# Minibinder designs against a Methylobacterium DUF1203 domain-containing protein

The target is a DUF1203 domain-containing protein from Methylobacterium, possibly just one domain of it.

Target sequence: MTLIPMTPIATTLVPVTPIAVNPGSMLPFRCEAIPTETADRFRRTGRDDRGNAVRRIVATPDGGFPCRHCLRPAGPGETVLLGSYDLPRPLGIYWTPSPIFLHAADCPRAEAVNEVAPIVRANPLVSIRAYDAADLCLYDLGHVCSGAEVDAPLDRALADPRTAFVNIHTARPGCLLTRVVRWIGC

Starting binder sequence: NKEEEIERIIRYIEQLENLFEGFKKMYKKHPDDEDKPEFHKKMMKLIKAALEELKEQLMELLEQ

A model of the two together, with the target as the first chain:
């Protein structure tokens, strides 16, 4: 597994436009992080969505601590919380909770458009799961691949009018990394 | 740079038009399912608004 270097300072100025046209012909999309309200609840109460006490862990250098609020890996020495998150969708038959990590300290909620989340990119094997408006899984649009290779299967799912949203999970443990929705802007 | 922006906008318009037609077909297919027709109707409304804005932006770029 090759970790993507994180360079927090280099700002590449892209045109500030409501139209986030993806240069690779992908439909515009947004990776949706967990709500700040949820992150703050885990941090303040020490309890997760299922009433479990969150576990506090100091991140090691191996990079296996993907924060679901900022969508970036925790750096070595940073404290993360481990808790159970109730996925907002899909509801019904396909609903599951998921273990998640998130920074114990405040971090900004990810807001990038047309950027595959760094925690997805860095993952060696992810599961792409597409769902329709009735929260039913669209099996033919599902795909398992490295995080580096998600662009084509993600675009395929988002281009299909059956798809209401996509969830991306780690393939082996099955934990939610992020939800992905189309970004329809002008 | 300008030519690249024009090409990207044209490509995005084509993608949105194709997606709109897909949602339109899904809407017609399920007229009795309140949940599914409402989603696709909302998406068509959003796409239509985006297409109007994108076509206006394209015309402005072409006039430069």
């Amino acid at each position: 597994m090759t970790l993507i270097p994180m360079t927090p300072i280099a700002t590449t100025l892209v045109p500030v436009t409501p139209i986030a046209v993806n240069p690779g012909s992908m439909l515009p999309f947004r990776c949706e992080a967990i709500p700040t309200e949820t992150a703050d609840r885990f941090r303040r109460t020490g309890r997760d969505d299922r009433g479990n006490a969150v576990r506090r862990i100091v991140a090691t250098p191996d990079g296996g601590f993907p924060c679901r609020h900022c969508l970036r890996p925790a750096g070595p020495g940073e404290t993360v919380l481990l808790g159970s998150y109730d996925l907002p969708r899909p509801l019904g038959i396909y609903w599951t909770p998921s273990p998640i990590f998130l920074h114990a300290a405040d971090c900004p909620r990810a807001e990038a458009v047309n950027e595959v989340a760094p925690i997805v990119r860095a993952n060696p094997l992810v599961s792409i799961r597409a769902y329709d408006a009735a929260d039913l899984c669209l099996y033919d649009l599902g795909h398992v691949c490295s995080g580096a290779e998600v662009d084509a299967p993600l675009d395929r799912a988002l281009a299909d009018p059956r798809t209401a949203f996509v969830n991306i999970h780690t393939a082996r443990p099955g934990c939610l990394l992020t939800r992905v929705v189309r970004w329809i802007g002008c | 740079n300008k030519e690249e922006e024009i090409e990207r906008i044209i490509r995005y318009i084509e993608q949105l038009e194709n997606l709109f037609e897909g949602f339109k077909k899904m809407y017609k297919k399920h007229p009795d399912d309140e949940d599914k027709p409402e989603f696709h109707k909302k998406m068509m409304k959003l796409i239509k608004a985006a297409l109007e804005e994108l076509k206006e932006q394209l015309m402005e770029l072409l006039e430069q």

All structures and binding changes described here are computational predictions rather than experimental observations.

## Design 1: Lys36→Glu

What Lys36→Glu does to predicted binding is essentially nothing, so the starting binder remains the template, the best design so far on which each mutation is made. Lys36, in the binder's second helix, has no stable contact with the target. Glutamate brings a negative charge near the target's Asp132, and the binder settles differently. Like charges repel, but solvent exposure or the repositioning may soften the penalty.

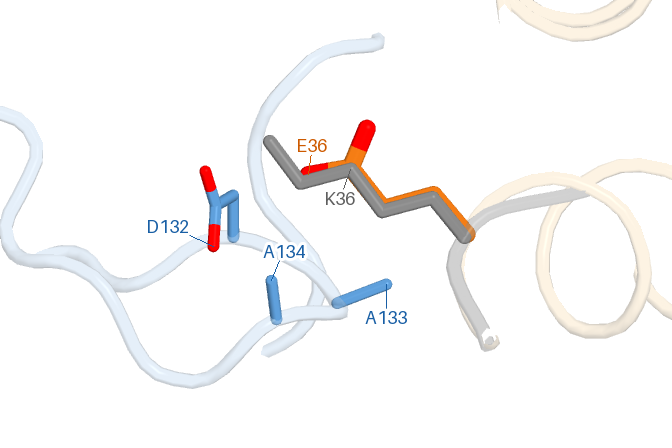
Lys36→Glu beside target Asp132, Ala133 and Ala134, with the old side chain gray, the new one orange and the target's residues blue. Dashes in these pictures mark polar contacts in a single prediction; the description keeps to bonds found in a majority of the models.

## Design 2: Tyr12→Ile

With Tyr12→Ile, predicted binding worsens. Tyr12, in the first helix, rests against the target's Pro28 and hydrogen-bonds to the backbone of its Gly185. Isoleucine keeps no lasting contact. The binder moves, its Leu16 meeting target Leu27 while its Met43 and Glu53 leave target Ile184 and Cys186. A short side chain that branches close to the backbone may fit this spot poorly.

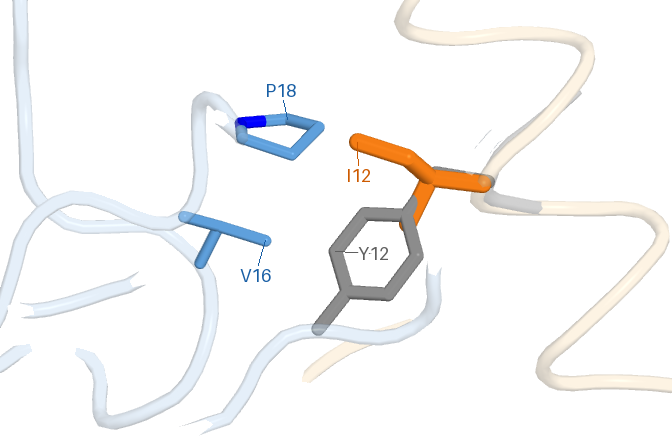
Tyr12→Ile, shown with target Val16 and Pro18.

## Design 3: Leu19→Pro

Leu19→Pro is a large predicted regression from the template. Leu19 sits in the first helix and lies against the target's Arg182. With proline there, the binder cannot be placed reliably on the target. Proline lacks the amide hydrogen that a helical hydrogen bond needs, so it probably distorts the helix as well as removing the leucine contact.

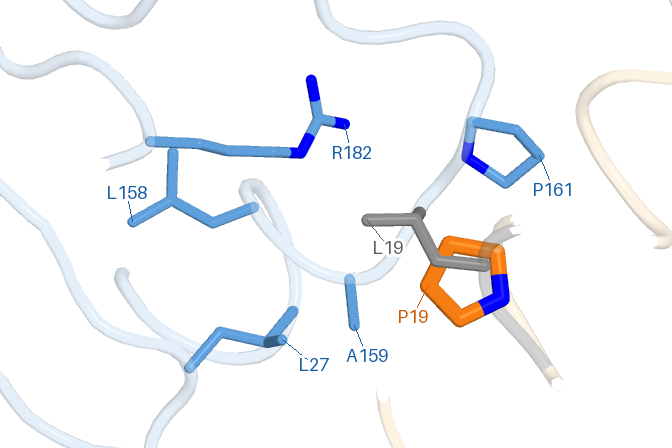
Leu19→Pro overlaid on the template's pose, near target Leu27, Pro161 and Arg182.

## Design 4: Phe39→Gln

Against the target, the Phe39→Gln form is predicted to perform worse than the template. From the second helix, Phe39 covers the target's Ala133 and Ala164, whereas glutamine only grazes Ala133. The binder shifts, and its Tyr12 loses the hydrogen bond to target Gly185. Small alanines leave room for a broad hydrophobic ring, which a flexible polar side chain likely cannot replace.

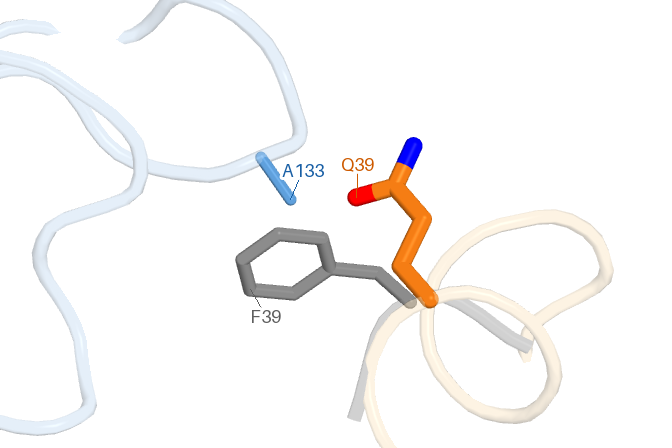
Phe39→Gln beside target Ala133.

## Design 5: Ala50→Arg and Glu53→Asp

The variant with Ala50→Arg and Glu53→Asp probably binds worse, according to the prediction. Both positions are in the second helix and face the target's C-terminal end. Ala50 only brushes target Ile184, Gly185 and Cys186, while arginine leans on Ile184. Glu53 lies against target Cys186, a contact the shorter aspartate loses. The binder also moves, breaking its Tyr12 hydrogen bond. Crowding at 50 or lost reach at 53 could be responsible, and the pair cannot be separated.

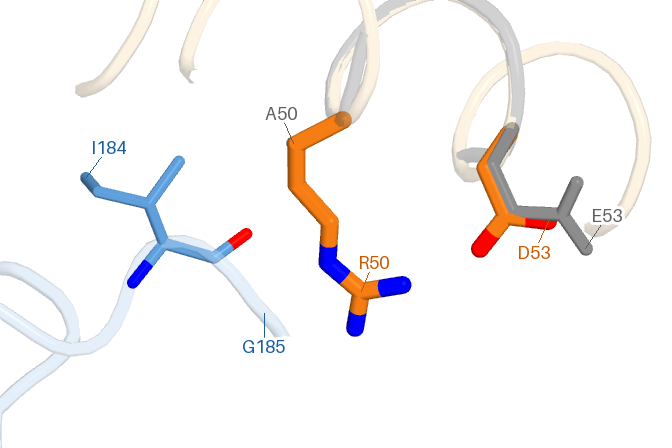
Ala50→Arg and Glu53→Asp, shown with target Ile184 and Gly185.

## Design 6: Phe23→Gln

Consider Phe23→Gln, which sharply worsens predicted binding. Phe23, in the first helix, sits against Pro161 in a target loop, and the glutamine variant yields no dependable bound arrangement. Aromatic rings stack well on proline, so this contact may be an anchor. The ring could also help hold the binder's helices together.

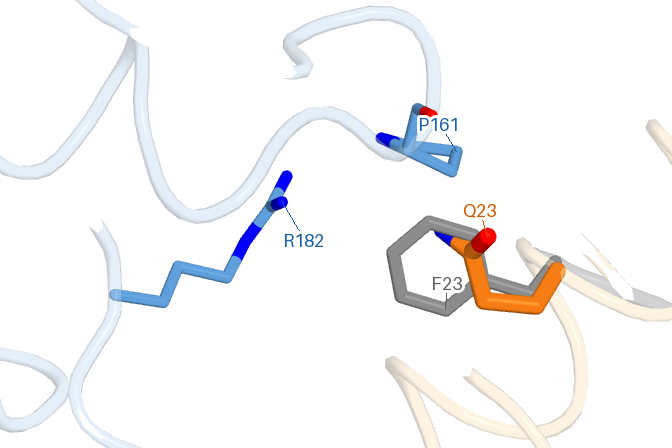
Phe23→Gln overlaid on the template's pose, near target Pro161 and Arg182.

## Design 7: Gln15→Phe

What Gln15→Phe does to predicted binding is reduce it greatly. Gln15, in the first helix, hydrogen-bonds to the backbone of target Ser25 and touches target Leu27. Phenylalanine contacts the target's Met26, Leu27 and Ala159 but cannot make that bond. The binder is displaced, and its Tyr12 lets go of target Gly185. Extra hydrophobic contact apparently does not compensate for a lost polar link and a bulkier shape.

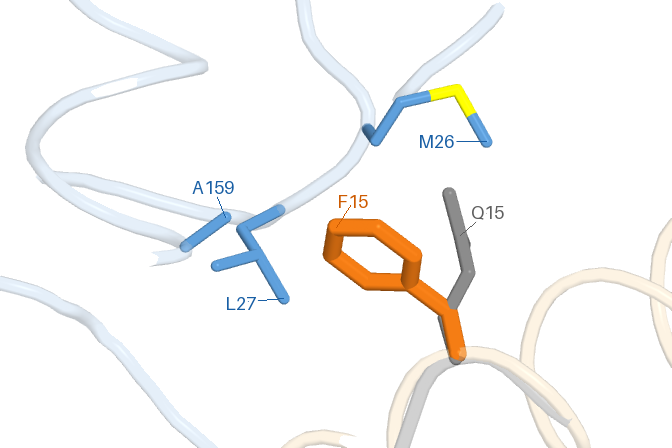
Gln15→Phe among target Met26, Leu27 and Ala159.

## Design 8: Leu16→Ile

With Leu16→Ile, predicted binding holds, and the template stays. This first-helix residue is marginal to the interface: leucine skims target Ile184, and isoleucine skims target Leu27. Binder Arg8, Arg11 and Glu53 gain contacts with the target's Pro23, Gly24 backbone and Ile19, respectively. Meanwhile, binder Tyr12 loses its hydrogen bond and Met43 leaves target Ile184. These changes may roughly cancel.

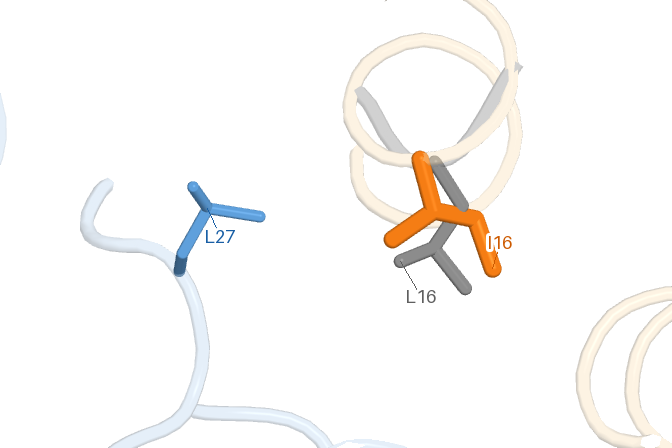
Leu16→Ile beside target Leu27.

## Design 9: Gln15→Arg and Met43→Glu

Gln15→Arg with Met43→Glu is a predicted improvement, and this design becomes the template. In the first helix, Arg15 keeps glutamine's hydrogen bond to the target's Ser25 backbone and its contact with Leu27, and adds a salt bridge to target Asp155. In the second helix, position 43 trades methionine's contact with target Ile184 for a salt bridge to target Arg182.

Elsewhere, binder Glu53 moves from target Cys186 to Ile19, binder Gln57 meets target Pro18, and the Tyr12 hydrogen bond disappears. The two new charge pairs plausibly explain the gain, though this design does not reveal each mutation's share.

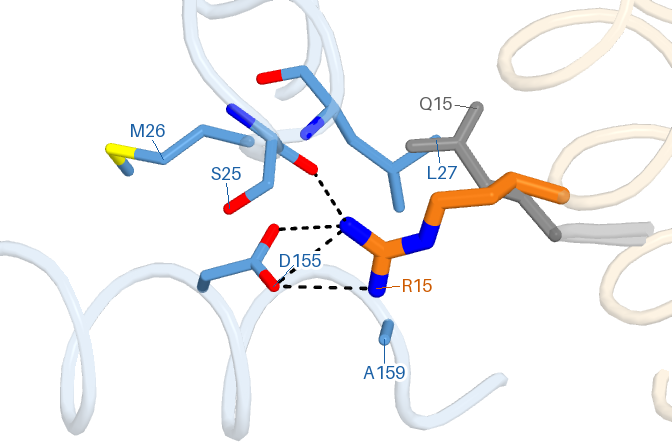
Gln15→Arg with target Ser25, Leu27 and Asp155.

## Design 10: Arg8→Lys

The Arg8→Lys form is predicted to perform on a par with the template and is not carried forward. Early in the first helix, Arg8 rests on the target's Pro23, while lysine just reaches the target's Val21. The positive charge is preserved, and the proline contact seems to contribute little.

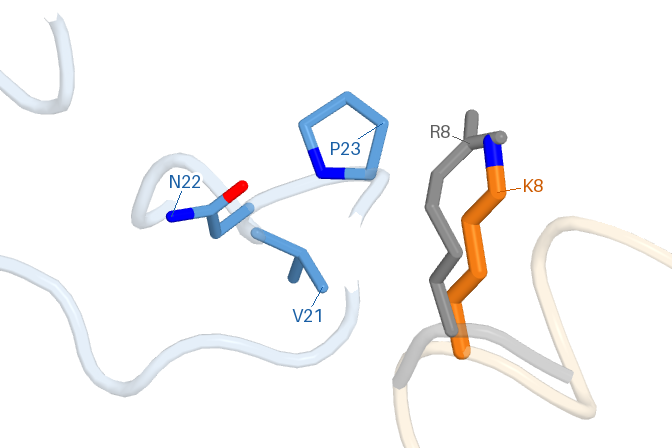
Arg8→Lys near target Val21, Asn22 and Pro23.

## Design 11: Arg15→Tyr and Glu53→Phe

The variant with Arg15→Tyr and Glu53→Phe is expected to bind far worse. Tyr15 lies against target Leu27 and Ala159 but gives up both the Ser25 hydrogen bond and the Asp155 salt bridge. Position 53 switches from target Ile19 to Cys186. As the binder shifts, its Tyr12 and Gln57 lose contacts with target Val21 and Pro18. The resemblance to Gln15→Phe points toward the ring at 15, but Phe53 may share responsibility.

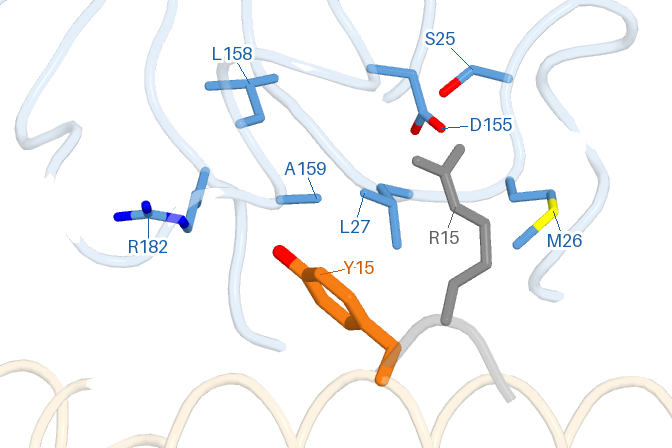
Arg15→Tyr with target Ser25, Leu27, Asp155 and Ala159.

## Design 12: His40→Tyr

Consider His40→Tyr, which improves predicted binding and joins Arg15 and Glu43 in the template. Histidine and tyrosine at this second-helix position both make only glancing contact with the target's Pro161. The one other change is that binder Gln57 leaves target Pro18, so the contacts do not explain the gain. The larger ring might steady the binder's own fold, but that is conjecture.

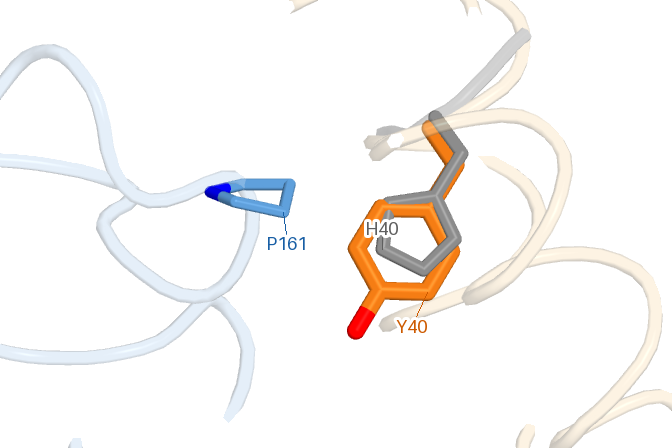
His40→Tyr beside target Pro161.

## Design 13: Tyr12→Leu and Leu46→Met

What Tyr12→Leu and Leu46→Met together do to predicted binding is very little, and neither is kept. Position 12 exchanges the target's Pro28 for its Val21, Ser25 and Leu27. In the second helix, Leu46 touches target Ile184, and methionine extends this to Arg182 and Trp183. Binder Arg8 and Arg11 gain hydrogen bonds with target Ser25, and binder Leu16 meets target Leu27, while binder Ile47 leaves target Ile184. More contacts need not mean stronger predicted binding.

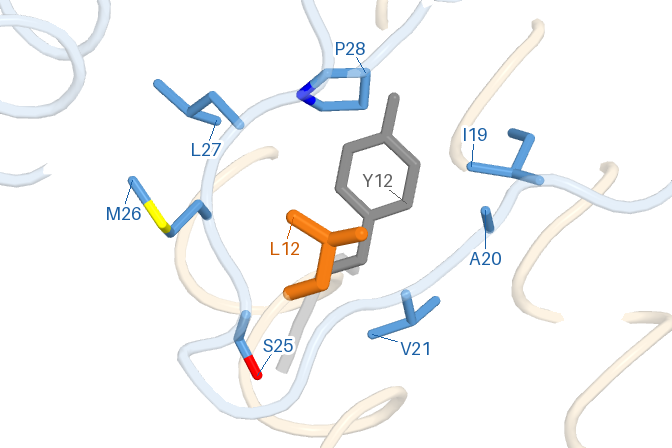
Tyr12→Leu with target Val21, Ser25, Leu27 and Pro28.

## Design 14: Arg8→Lys and Glu53→Lys

With Arg8→Lys and Glu53→Lys, predicted binding holds, leaving the template unchanged. Lys8 settles against target Val21, replacing arginine's faint touch on Pro23. Glu53, which lies against target Cys186 in the current template, becomes a lysine that reaches both Cys186 and Ile19. Binder Gln57 gains contact with target Pro18 and a hydrogen bond to the target's Ile19 backbone. Since Arg8→Lys alone also makes little difference, the sign of the charge at 53 appears unimportant.

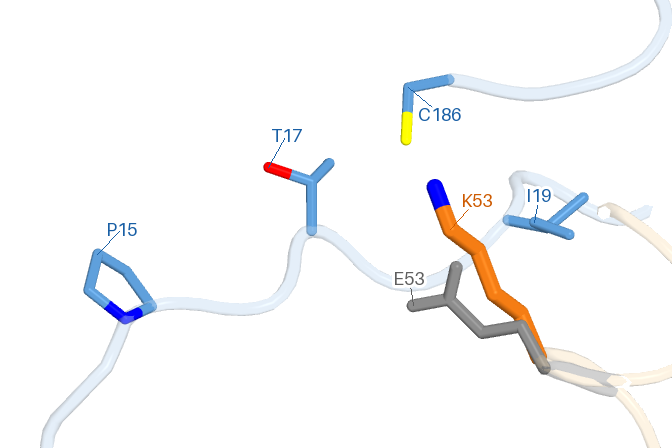
Glu53→Lys near target Thr17, Ile19 and Cys186.

## Design 15: Tyr12→Leu

Tyr12→Leu alone gives no real predicted change from the template and is not adopted. Leucine rests on target Leu27 in place of tyrosine's Pro28, so one hydrophobic contact seems to substitute for another. An aromatic ring therefore looks dispensable here. Isoleucine's poorer result may reflect its branching, although it was tested on the earlier template, where Tyr12 still had a hydrogen bond to lose.

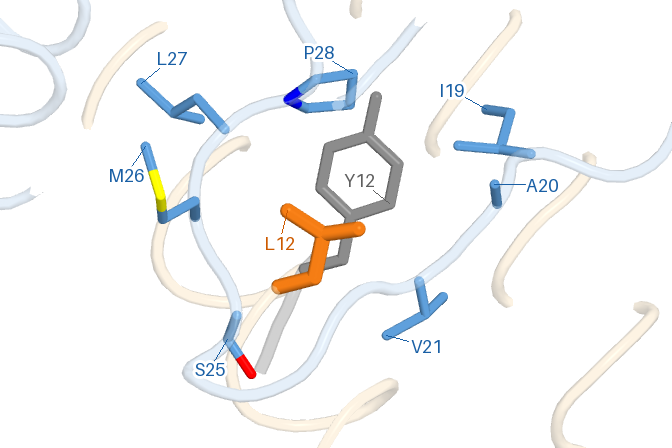
Tyr12→Leu with target Val21, Leu27 and Pro28.

## Design 16: Leu46→Met

The Leu46→Met form is predicted to perform worse than the template. Both side chains contact target Ile184, and binder Arg11 gains a hydrogen bond to target Ser25, so the contacts offer no clear cause. Methionine's wider reach to target Arg182 and Trp183, seen alongside Leu12, is absent. Its effect seems to depend on the rest of the binder.

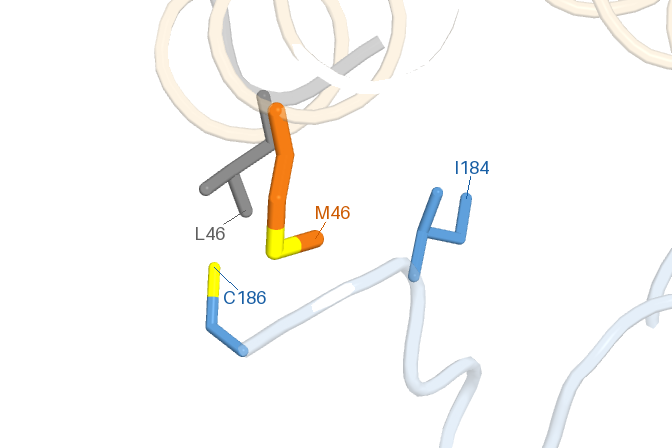
Leu46→Met near target Ile184 and Cys186.

## Design 17: Glu43→Asp

The Glu43→Asp variant is expected to bind much worse. Aspartate still forms the salt bridge with target Arg182, so the contacts alone do not account for the drop. It is shorter by a methylene group and less favorable in helices, which could strain the pairing or weaken the second helix. The matching charge is apparently not enough.

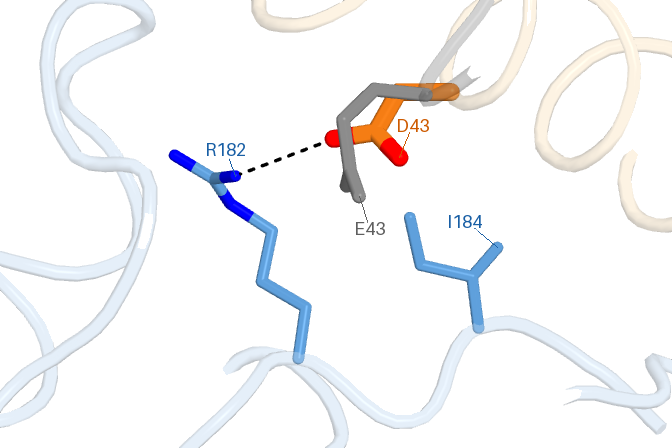
Glu43→Asp beside target Arg182 and Ile184.

## Design 18: Arg15→Leu

Consider Arg15→Leu, which worsens predicted binding. Leucine touches target Ser25 but loses the hydrogen bond to its backbone, the contact with target Leu27 and the salt bridge with target Asp155. The binder also changes position. This single mutation supports a real contribution from Arg15, probably through its length and polar tip.

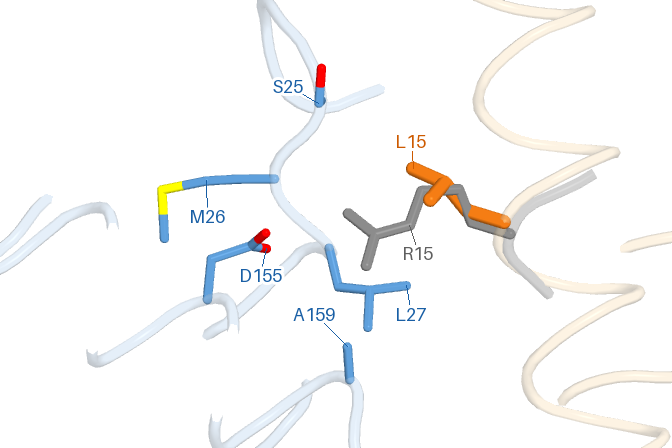
Arg15→Leu with target Ser25, Leu27 and Asp155.

## The resulting binder

The best design overall is design 12, which carries Gln15→Arg, His40→Tyr and Met43→Glu. It is predicted to bind far better than the starting binder, and its interface is modelled with confidence.

Final sequence: NKEEEIERIIRYIERLENLFEGFKKMYKKHPDDEDKPEFYKKEMKLIKAALEELKEQLMELLEQ

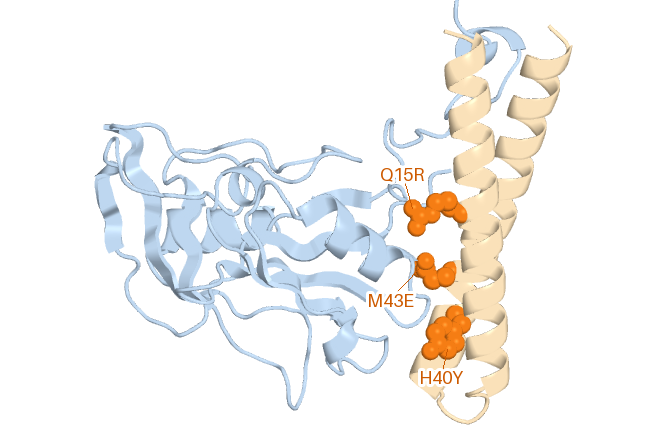
The whole final complex, with the target pale blue, the binder pale orange and the side chains that differ from the start as orange spheres.

## What this target wants from a binder

The predictions favor hydrophobic contacts supported by well-matched charges. Binder position 15 does best with arginine, which links the target's Ser25 backbone, Leu27 and Asp155. Position 43 does best with glutamate facing target Arg182. Binder Lys36 also pairs with target Asp132 in the final complex, although reversing its charge mattered little in the starting binder.

In the final model, binder Leu19, Phe23 and Met26 gather around target Pro161, while Phe39 covers target Ala133, Thr163 and Ala164. Binder Leu46 and Ile47 meet target Ile184. The predictions favor keeping these hydrophobic, though Met26 and Ile47 are untested. They also prefer tyrosine to histidine at 40, for unclear reasons. There is latitude for tyrosine or leucine at 12, and for the substitutions Lys8, Ile16 and Lys53.

The predictions disfavor proline at 19, glutamine at 23 or 39, aromatic rings or leucine at 15, and aspartate at 43. They also count against isoleucine at 12, methionine at 46 on its own, and Arg50 combined with Asp53.